Editing a nanobody against 7,8-dihydroneopterin aldolase

A phenylalanine on a surface loop is the landmark of this site on 7,8-dihydroneopterin aldolase, a folate biosynthesis enzyme, here from Prevotellaceae. The site also takes in a strand bearing a tyrosine and a largely polar stretch of helix. All structures here are predicted, and every effect reflects a computed assessment of the interface rather than a measurement.

Target sequence: MIIESYIYLDEVRFYAFHGVMPQETQVGGEFLVSLRVGYPIQGAMETDDVADTLNYAELFQLVKQQMDIPSKLLEHVAGRIVKAIHQQFPQVSSIHLRITKKNPPMGADSKGAGVELYIKH

Starting nanobody: QLQLVESGGGLVQPGGSLRLSCEASGFTISDYNVGWYRQAPGKQRELVAFITDLGLIYYADSVKGRFTISRDNAKNTVYLQMNSLRPEDTAIYYCAASPGNIHESERYWGKGTPVTVSS

Co-folded model of the target and the binder:
Amino acid sequence: MIIESYIYLDEVRFYAFHGVMPQETQVGGEFLVSLRVGYPIQGAMETDDVADTLNYAELFQLVKQQMDIPSKLLEHVAGRIVKAIHQQFPQVSSIHLRITKKNPPMGADSKGAGVELYIKH
Amino acid sequence: QLQLVESGGGLVQPGGSLRLSCEASGFTISDYNVGWYRQAPGKQRELVAFITDLGLIYYADSVKGRFTISRDNAKNTVYLQMNSLRPEDTAIYYCAASPGNIHESERYWGKGTPVTVSS
């Protein structure tokens, strides 16, 4: 019946200190995180019970805790988020993660630059 | 006024231990994400250890197993216990705090405490 179902966060804003330049590590910048995790929701569709789904508020707190820890590379931040998801939510069947740094110091006219990954289990 | 004051640095022989303290005044340390950073001459400042407002802890690979970060809310202080010290740990160590609330962007830095590991 249901082929795939997801729980997601859409472009959540964070202020964080990722990077290598002193301006990035000392002053910081704005980031957007989008995260979509594959998770079976058919049980919760029937029971209306939080225990039968993945709570997106918990997913947000997971992302926040990892974004609060500075890394030099956004790839490393993404790795920590993926690892944390697998540890806290072992039933997750897929992860689609996008981290965007807004107004990166590159002189280009853009909405941002970042990293994006997709993992299927 | 909001301040972070580091203490506990000094000269120590290789293999020795030091305990750094970062005491906050003007705010409650447990509402903040707190990190220890270090900067050796000619190098970039690097994250050593970090504790979030909810207590999630991170260590740089170079110090895992040797350094321990902890928080004492009653003393409004974050500690860095540094064991098995090596000459490459020589640096000025800085404490930094940022609010756990994503609506605030300020980061506060201490003035640093020097650590020298030398025989």
């Amino acid at each position: 019946m249901i082929i795939e179902s997801y729980i997601y966060l859409d472009e959540v804003r964070f202020y964080a200190f990722h990077g290598v330049m002193p301006q990035e590590t000392q002053v910081g910048g704005e980031f957007l995180v989008s995260l979509r995790v594959g998770y079976p929701i058919q049980g919760a569709m029937e029971t209306d019970d939080v225990a039968d789904t993945l709570n997106y508020a918990e997913l947000f707190q997971l992302v926040k805790q990892q974004m609060d820890i500075p890394s030099k590379l956004l790839e490393h931040v993404a790795g920590r988020i993926v690892k944390a998801i697998h540890q806290q939510f072992p039933q997750v069947s897929s992860i689609h993660l996008r981290i965007t740094k807004k107004n990166p110091p590159m002189g280009a006219d853009s909405k941002g630059a970042g990293v994006e990954l997709y993992i299927k289990h | 006024q909001l301040q972070l004051v580091e203490s506990g640095g000094g000269l120590v022989q290789p293999g020795g231990s030091l305990r750094l303290s970062c005491e906050a005044s003007g705010f409650t340390i447990s509402d903040y994400n707190v990190g220890w950073y270090r900067q050796a001459p000619g190098k970039q400042r690097e994250l050593v250890a970090f504790i979030t407002d909810l207590g999630l802890i991170y260590y740089a690979d170079s110090v895992k197993g040797r350094f321990t970060i902890s928080r004492d809310n009653a003393k409004n202080t974050v500690y860095l216990q540094m064991n098995s010290l090596r000459p490459e740990d020589t640096a000025i160590y800085y404490c930094a705090a940022s609010p756990g609330n994503i609506h605030e962007s300020e980061r506060y830095w201490g003035k640093g405490t020097p650590v020298t590991v030398s025989s």

Numbering is sequential along each chain and follows no antibody scheme. Initially, the binder's CDR1 and CDR2 cover the target from Lys64 to Pro70, while CDR3 reaches target Tyr15, Phe17, Phe60 and Lys64. Each step edits the best design so far, the incumbent, and is compared with it.

Step 1 is S98R+R107F, both in CDR3. Binder Ser98 grazes target Phe17, while binder Arg107 lies against that ring and hydrogen bonds to the backbone of target Thr25. The pair is disfavored by the calculation. The variant has no reliable placement, and neither edit can be singled out.

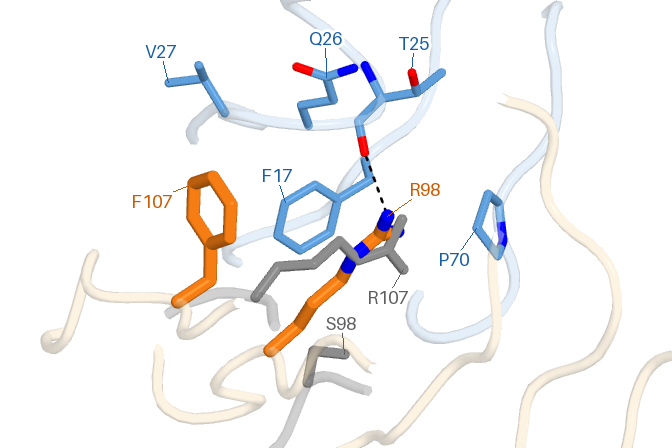
S98R+R107F near target Phe17, Thr25, Gln26, Val27 and Pro70, with old side chains gray, new ones orange and target residues blue. Each close-up shows one of several predicted models, with close polar atoms joined by dashes; the discussion ignores those that don't recur across predictions.

Step 2 is L54A+E104R. In CDR2, Leu54 rests on target Gln65, while Glu104 in CDR3 has no consistent partner. This combination is predicted to be beneficial and becomes the incumbent. Binder Ala54 only brushes Gln65, binder Arg104 just reaches target Tyr15, and binder Ile102 gains a backbone-to-backbone hydrogen bond with Tyr15. Better seating of CDR3 along the strand may be the reason, though either edit could be responsible.

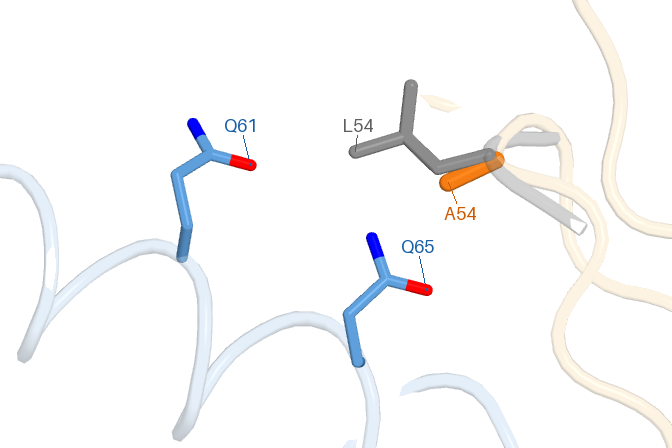
L54A beside target Gln61 and Gln65.

Step 3 takes R107F alone, replacing the CDR3 arginine that contacts target Phe17 and the Thr25 backbone. The variant is predicted to bind much more weakly and is dropped. No dependable pose emerges. Phenylalanine cannot make the hydrogen bond, which may matter in this version of the binder.

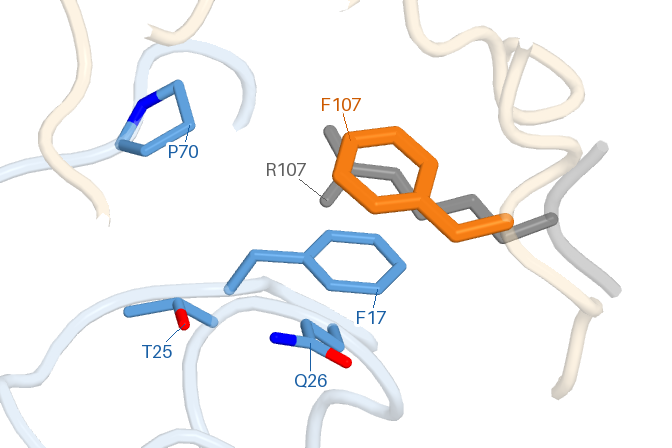
R107F with target Phe17, Thr25, Gln26 and Pro70.

Step 4 takes S98R alone, at a CDR3 serine that now sits against target Phe17. The calculation favors it, and it is carried forward. Binder Arg98 keeps the ring contact and adds a hydrogen bond to the backbone of target Tyr15. Arginine's length probably lets it lie along the ring while its tip reaches the strand.

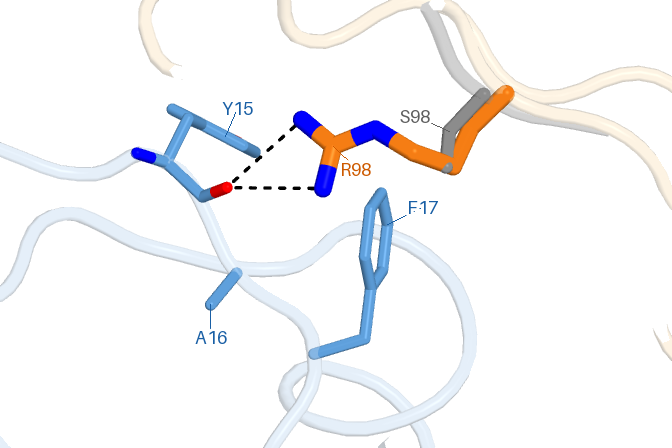
S98R next to target Tyr15, Ala16 and Phe17.

Step 5 is Y58Q in CDR2. The tyrosine, which touches target Ile69, His76 and Arg80 in the starting model, retains only Ile69 in the incumbent. Tighter binding is predicted, so the edit stays. Binder Gln58 also leans on Ile69, and the contacts do not explain the gain.

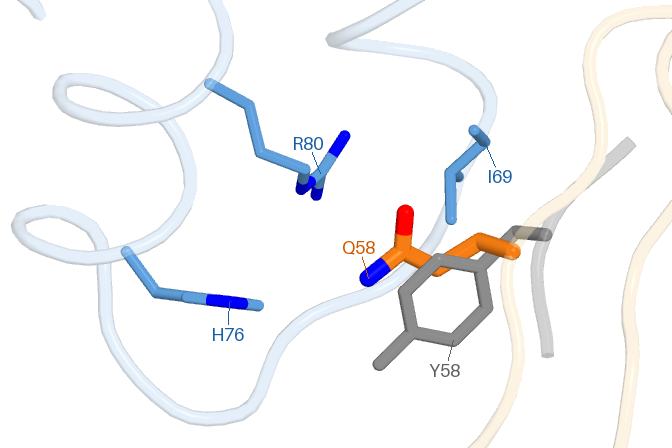
Y58Q with target Ile69, His76 and Arg80.

Step 6, Q58H, replaces that same glutamine against target Ile69. The edit is predicted to be neutral, and the incumbent keeps Gln58. Histidine makes the same contact, suggesting that either medium-sized polar residue can serve here.

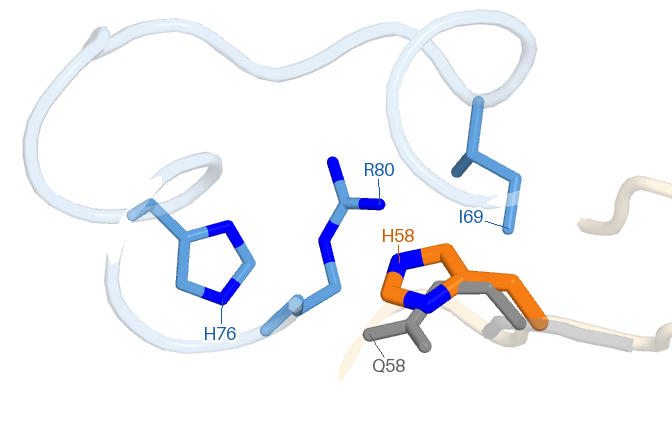
Q58H with target Ile69, His76 and Arg80.

Step 7 is H103S, at a CDR3 histidine that hydrogen bonds to the backbone of target Arg13. It is strongly disfavored by the calculation. Binder Ser103 finds no lasting contact, presumably because it is too short to reach the strand.

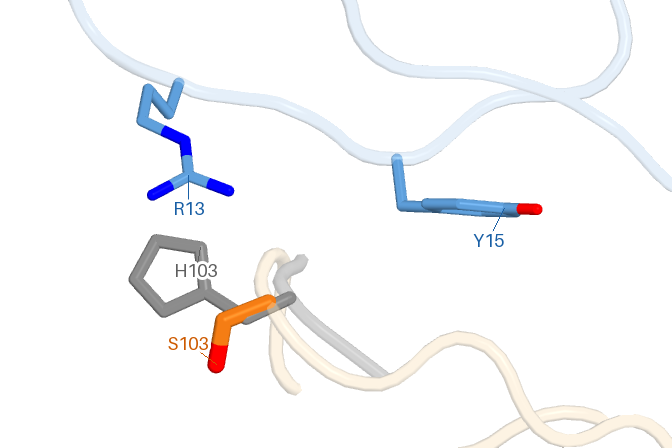
H103S near target Arg13 and Tyr15.

Step 8 is R104F+R107T. Binder Arg104 skims target Tyr15, and binder Arg107 covers target Phe17 while bonding to the backbones of Thr25 and Gln26. The pair is predicted to be highly deleterious. The new phenylalanine settles against Tyr15, but the threonine hardly reaches Phe17. Binder Arg98 and His103 also lose their hydrogen bonds to the strand, and binder Ser105 leaves Tyr15. One improved aromatic contact apparently cannot offset a wider loosening of CDR3.

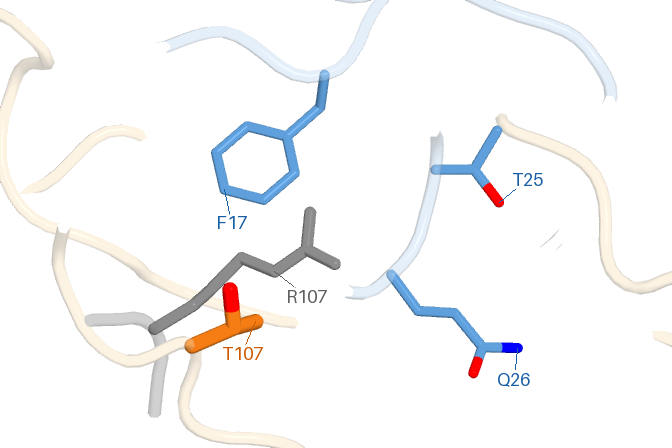
R107T with target Phe17, Thr25 and Gln26.

Step 9, H103S+R107F, replaces the histidine bonded to target Arg13 and the arginine contacting target Phe17, Thr25 and Gln26. Much weaker binding is predicted, and the incumbent stands. The variant cannot be placed with confidence. Since H103S is very costly alone, this says little about the share due to R107F.

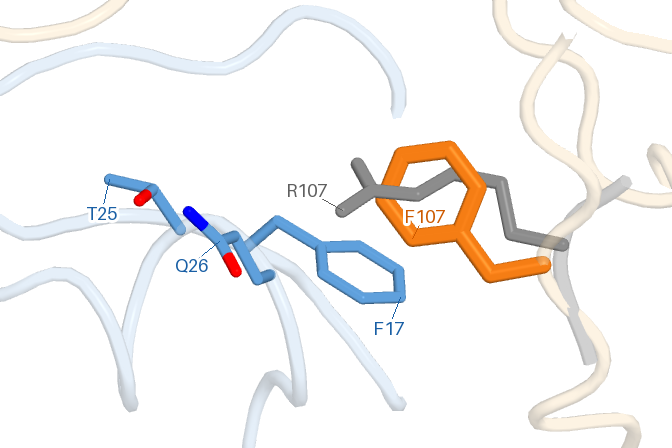
R107F beside target Phe17, Thr25 and Gln26.

Step 10 is T52I+S105L. Thr52 in CDR2 hydrogen bonds to target Gln65 and touches Ile69, while Ser105 in CDR3 rests on target Tyr15. The calculation strongly disfavors the pair and gives no trustworthy pose. Both edits swap a small hydroxyl-bearing residue for a larger hydrophobic one, so a lost hydrogen bond and crowding are both plausible causes.

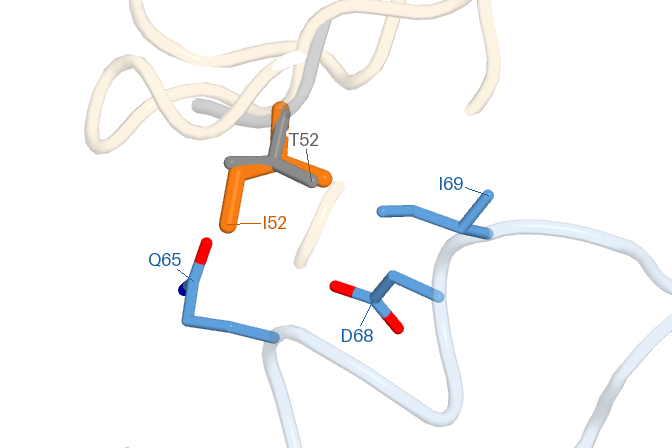
T52I near target Gln65, Asp68 and Ile69, with the variant superimposed on the earlier design's pose.

Step 11 is D31N+R107F. Asp31 in CDR1 has no regular contact with the target, and binder Arg107 still meets target Phe17 and the Thr25 and Gln26 backbones. The variant is predicted to bind more tightly and becomes the incumbent. Binder Asn31 also lacks a steady partner, while binder Phe107 sits against Phe17. Binder Arg104 now engages target Tyr15 more fully, although binder His103 loses its hydrogen bond and Ser105 its contact.

Pairing two aromatic rings is reasonable chemistry, but it cannot be the whole explanation, because R107F also appears in three disfavored variants. Removing the charge at binder position 31 may help, or the accumulated edits may let CDR3 accommodate the ring. No variant separates these possibilities.

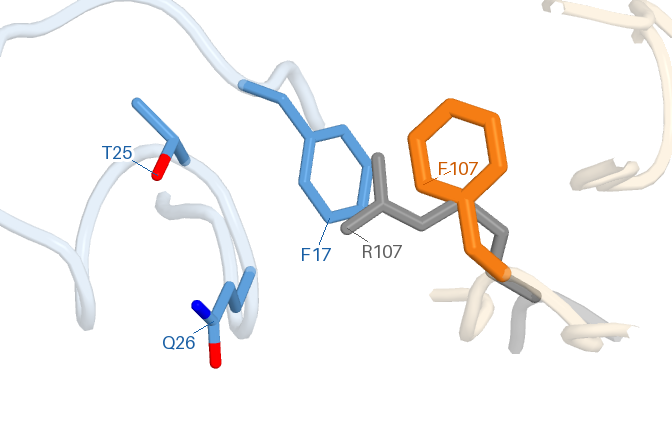
R107F among target Phe17, Thr25 and Gln26.

Step 12, A54S+N101R, alters two glancing contacts, those of CDR2 Ala54 with target Gln65 and CDR3 Asn101 with target Lys64. It is predicted to be severely deleterious. No convincing complex results. An arginine beside Lys64 could bring repulsion and crowding, but the serine may contribute too.

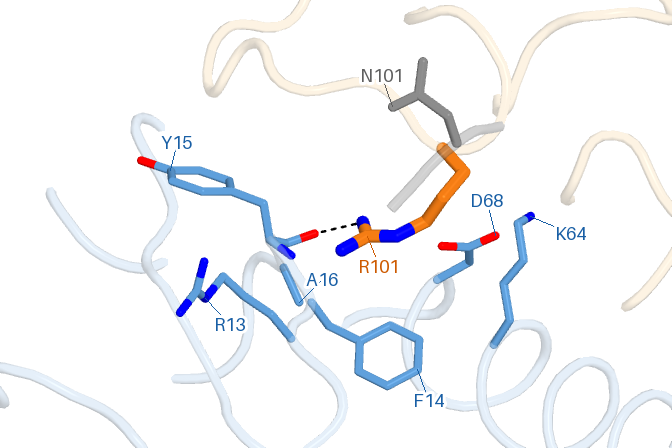
N101R with target Arg13, Phe14, Tyr15, Ala16, Lys64 and Asp68.

Step 13 is N33F, at the CDR1 asparagine that nestles against target Asp68 and hydrogen bonds to it. The prediction is for far weaker binding, with the pose left uncertain. A bulky ring with no hydrogen bond donor is probably a poor neighbor for this aspartate.

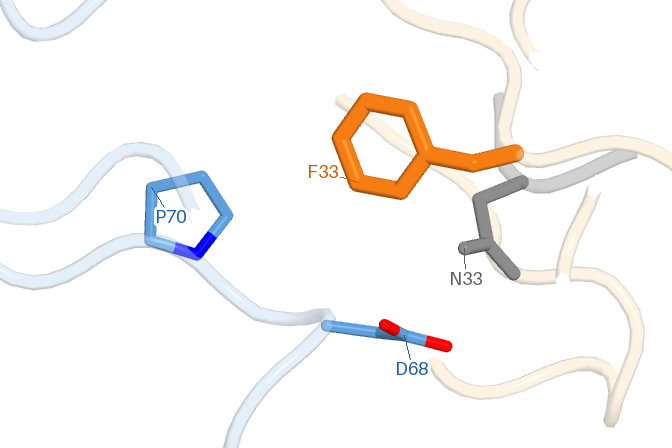
N33F beside target Asp68 and Pro70.

Step 14 is T52H+F107M. Binder Thr52 contacts target Gln65 and Ile69, and binder Phe107 lies on target Phe17. This pair is heavily disfavored by the calculation. There is no reliable geometry to inspect, but histidine may fit poorly in the threonine's space, or flexible methionine may be a poor substitute for the ring.

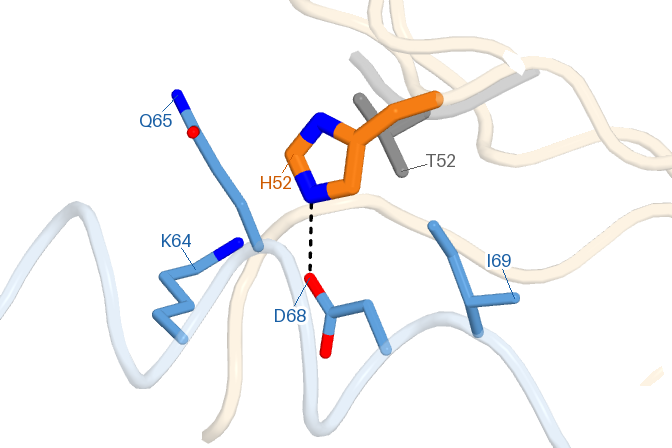
T52H with target Lys64, Gln65, Asp68 and Ile69.

Step 15, R104G, removes the CDR3 side chain lying against target Tyr15. The edit is predicted to be deleterious and is not kept. Glycine makes only slight contact with Tyr15. Binder His103 picks up target Phe14, but binder Ile102 loses target Phe14, Phe60 and its backbone bond to Tyr15. The added flexibility may unseat this part of the loop.

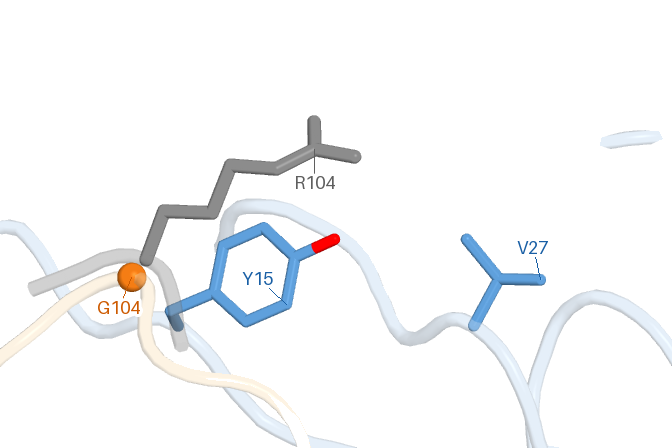
R104G near target Tyr15 and Val27.

Step 16 is I102W. This CDR3 isoleucine fits among target Phe14, Phe60 and Lys64, with its backbone bonded to that of Tyr15. The variant is predicted to bind far more weakly, and its placement is unresolved. Tryptophan is probably too large for the space, however hydrophobic the surroundings.

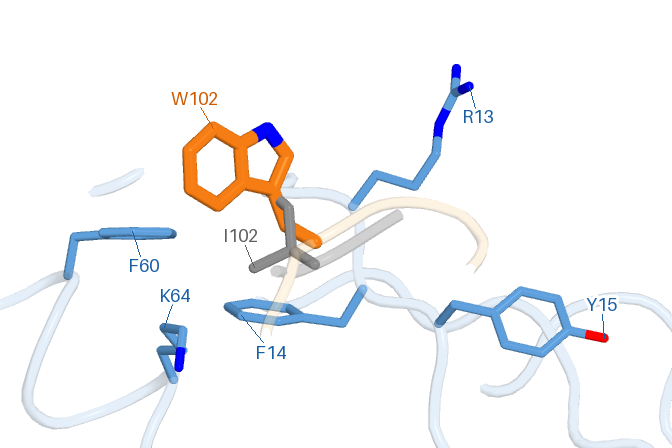
I102W among target Arg13, Phe14, Tyr15, Phe60 and Lys64.

Step 17, R104W, returns to the binder arginine against target Tyr15. The calculation disfavors it by a wide margin and yields no credible pose. The rigid indole may not fit where a slender, flexible, charged side chain does.

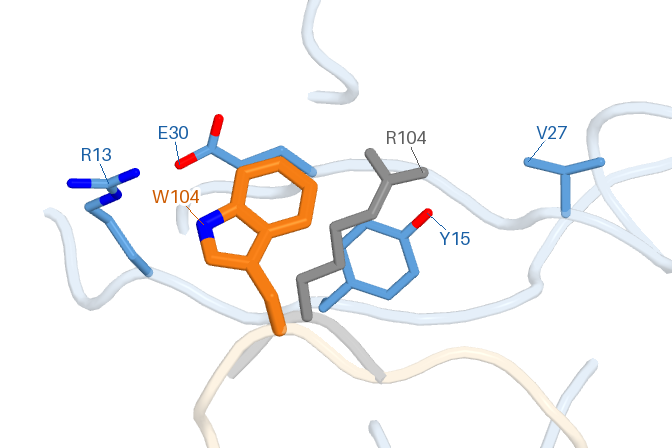
R104W with target Arg13, Tyr15, Val27 and Glu30.

Step 18 is D53E+N101Q. Asp53 in CDR2 forms a salt bridge with target Lys64 and a hydrogen bond with Gln65, close to the like charge of target Asp68. Binder Asn101 lightly touches Lys64. Together the edits are predicted to be strongly deleterious. The glutamate keeps the salt bridge and the acidic neighbor, but neither it nor binder Thr52 bonds to Gln65, and binder Gln101 has no stable contact. Binder Ser105 also replaces Arg104 against target Tyr15. Each edit adds just one methylene, which suggests tight spacing at one or both positions.

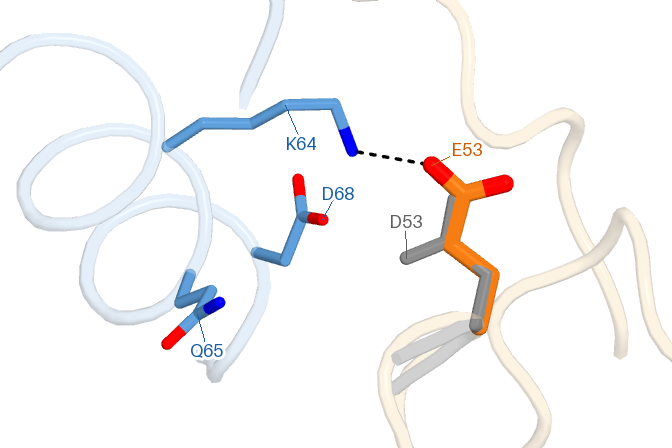
D53E beside target Lys64, Gln65 and Asp68.

Step 19 is G100D, at the CDR3 glycine whose backbone hydrogen bonds to target Lys64. Binding is predicted to be much weaker, and no well-defined complex emerges. Although aspartate could in principle pair with the lysine, the loop may need glycine's small size or backbone freedom.

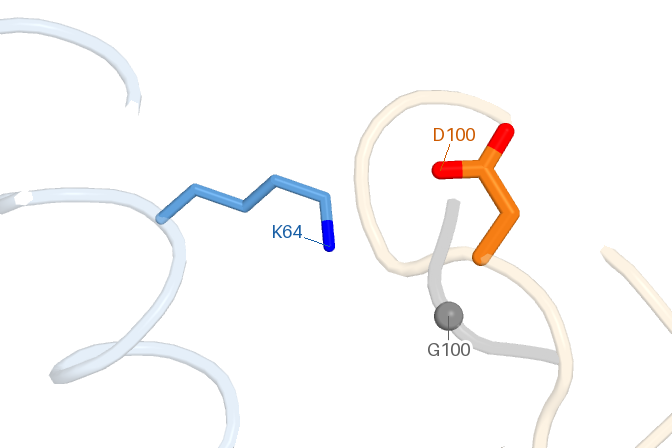
G100D next to target Lys64.

The best design overall is the incumbent from step 11, carrying D31N+L54A+Y58Q+S98R+E104R+R107F. It is strongly favored over the start by the calculation, and its interface is predicted with moderate confidence.

Final nanobody: QLQLVESGGGLVQPGGSLRLSCEASGFTISNYNVGWYRQAPGKQRELVAFITDAGLIQYADSVKGRFTISRDNAKNTVYLQMNSLRPEDTAIYYCAARPGNIHRSEFYWGKGTPVTVSS

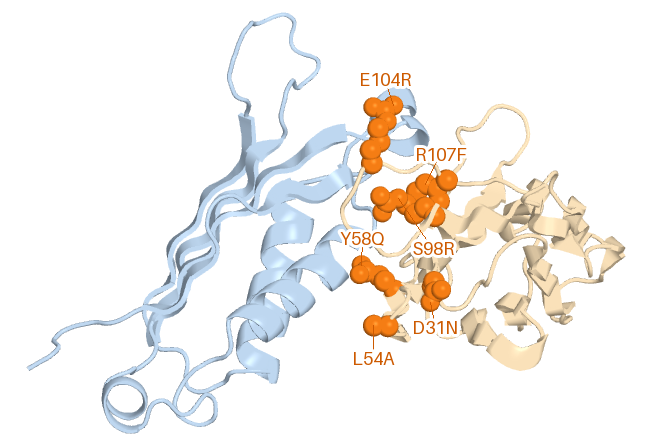
The whole final complex, with the target pale blue, the binder pale orange and side chains that differ from the start as orange spheres.

Along the target's helix, the predictions favor compact polar partners: binder Asn33 for Asp68, binder Thr52 and Asp53 for Gln65 and Lys64, and binder Gly100 offering its backbone to Lys64. Binder Leu47, Phe50 and Leu56 provide hydrophobic cover around target Ile69 and Pro70, though no step tests them. At binder position 58, glutamine is preferred to tyrosine, and histidine does about as well.

On the target's aromatic side, the predictions favor a medium-sized hydrophobic residue, binder Ile102, against Phe14 and Phe60, with its backbone paired to Tyr15. They also favor binder Arg98 spanning target Phe17 and the Tyr15 backbone, and binder Arg104 alongside Tyr15. Binder position 107 appears to need a large side chain on Phe17, with the choice of arginine or phenylalanine depending on the rest of the sequence. The calculations argue against large aromatics at binder positions 33, 102 and 104, against cutting His103 or Arg104 down to a small residue, and against aspartate at 100. Enlarging binder residues 52, 53 or 101 also looks risky, though that evidence comes only from paired edits.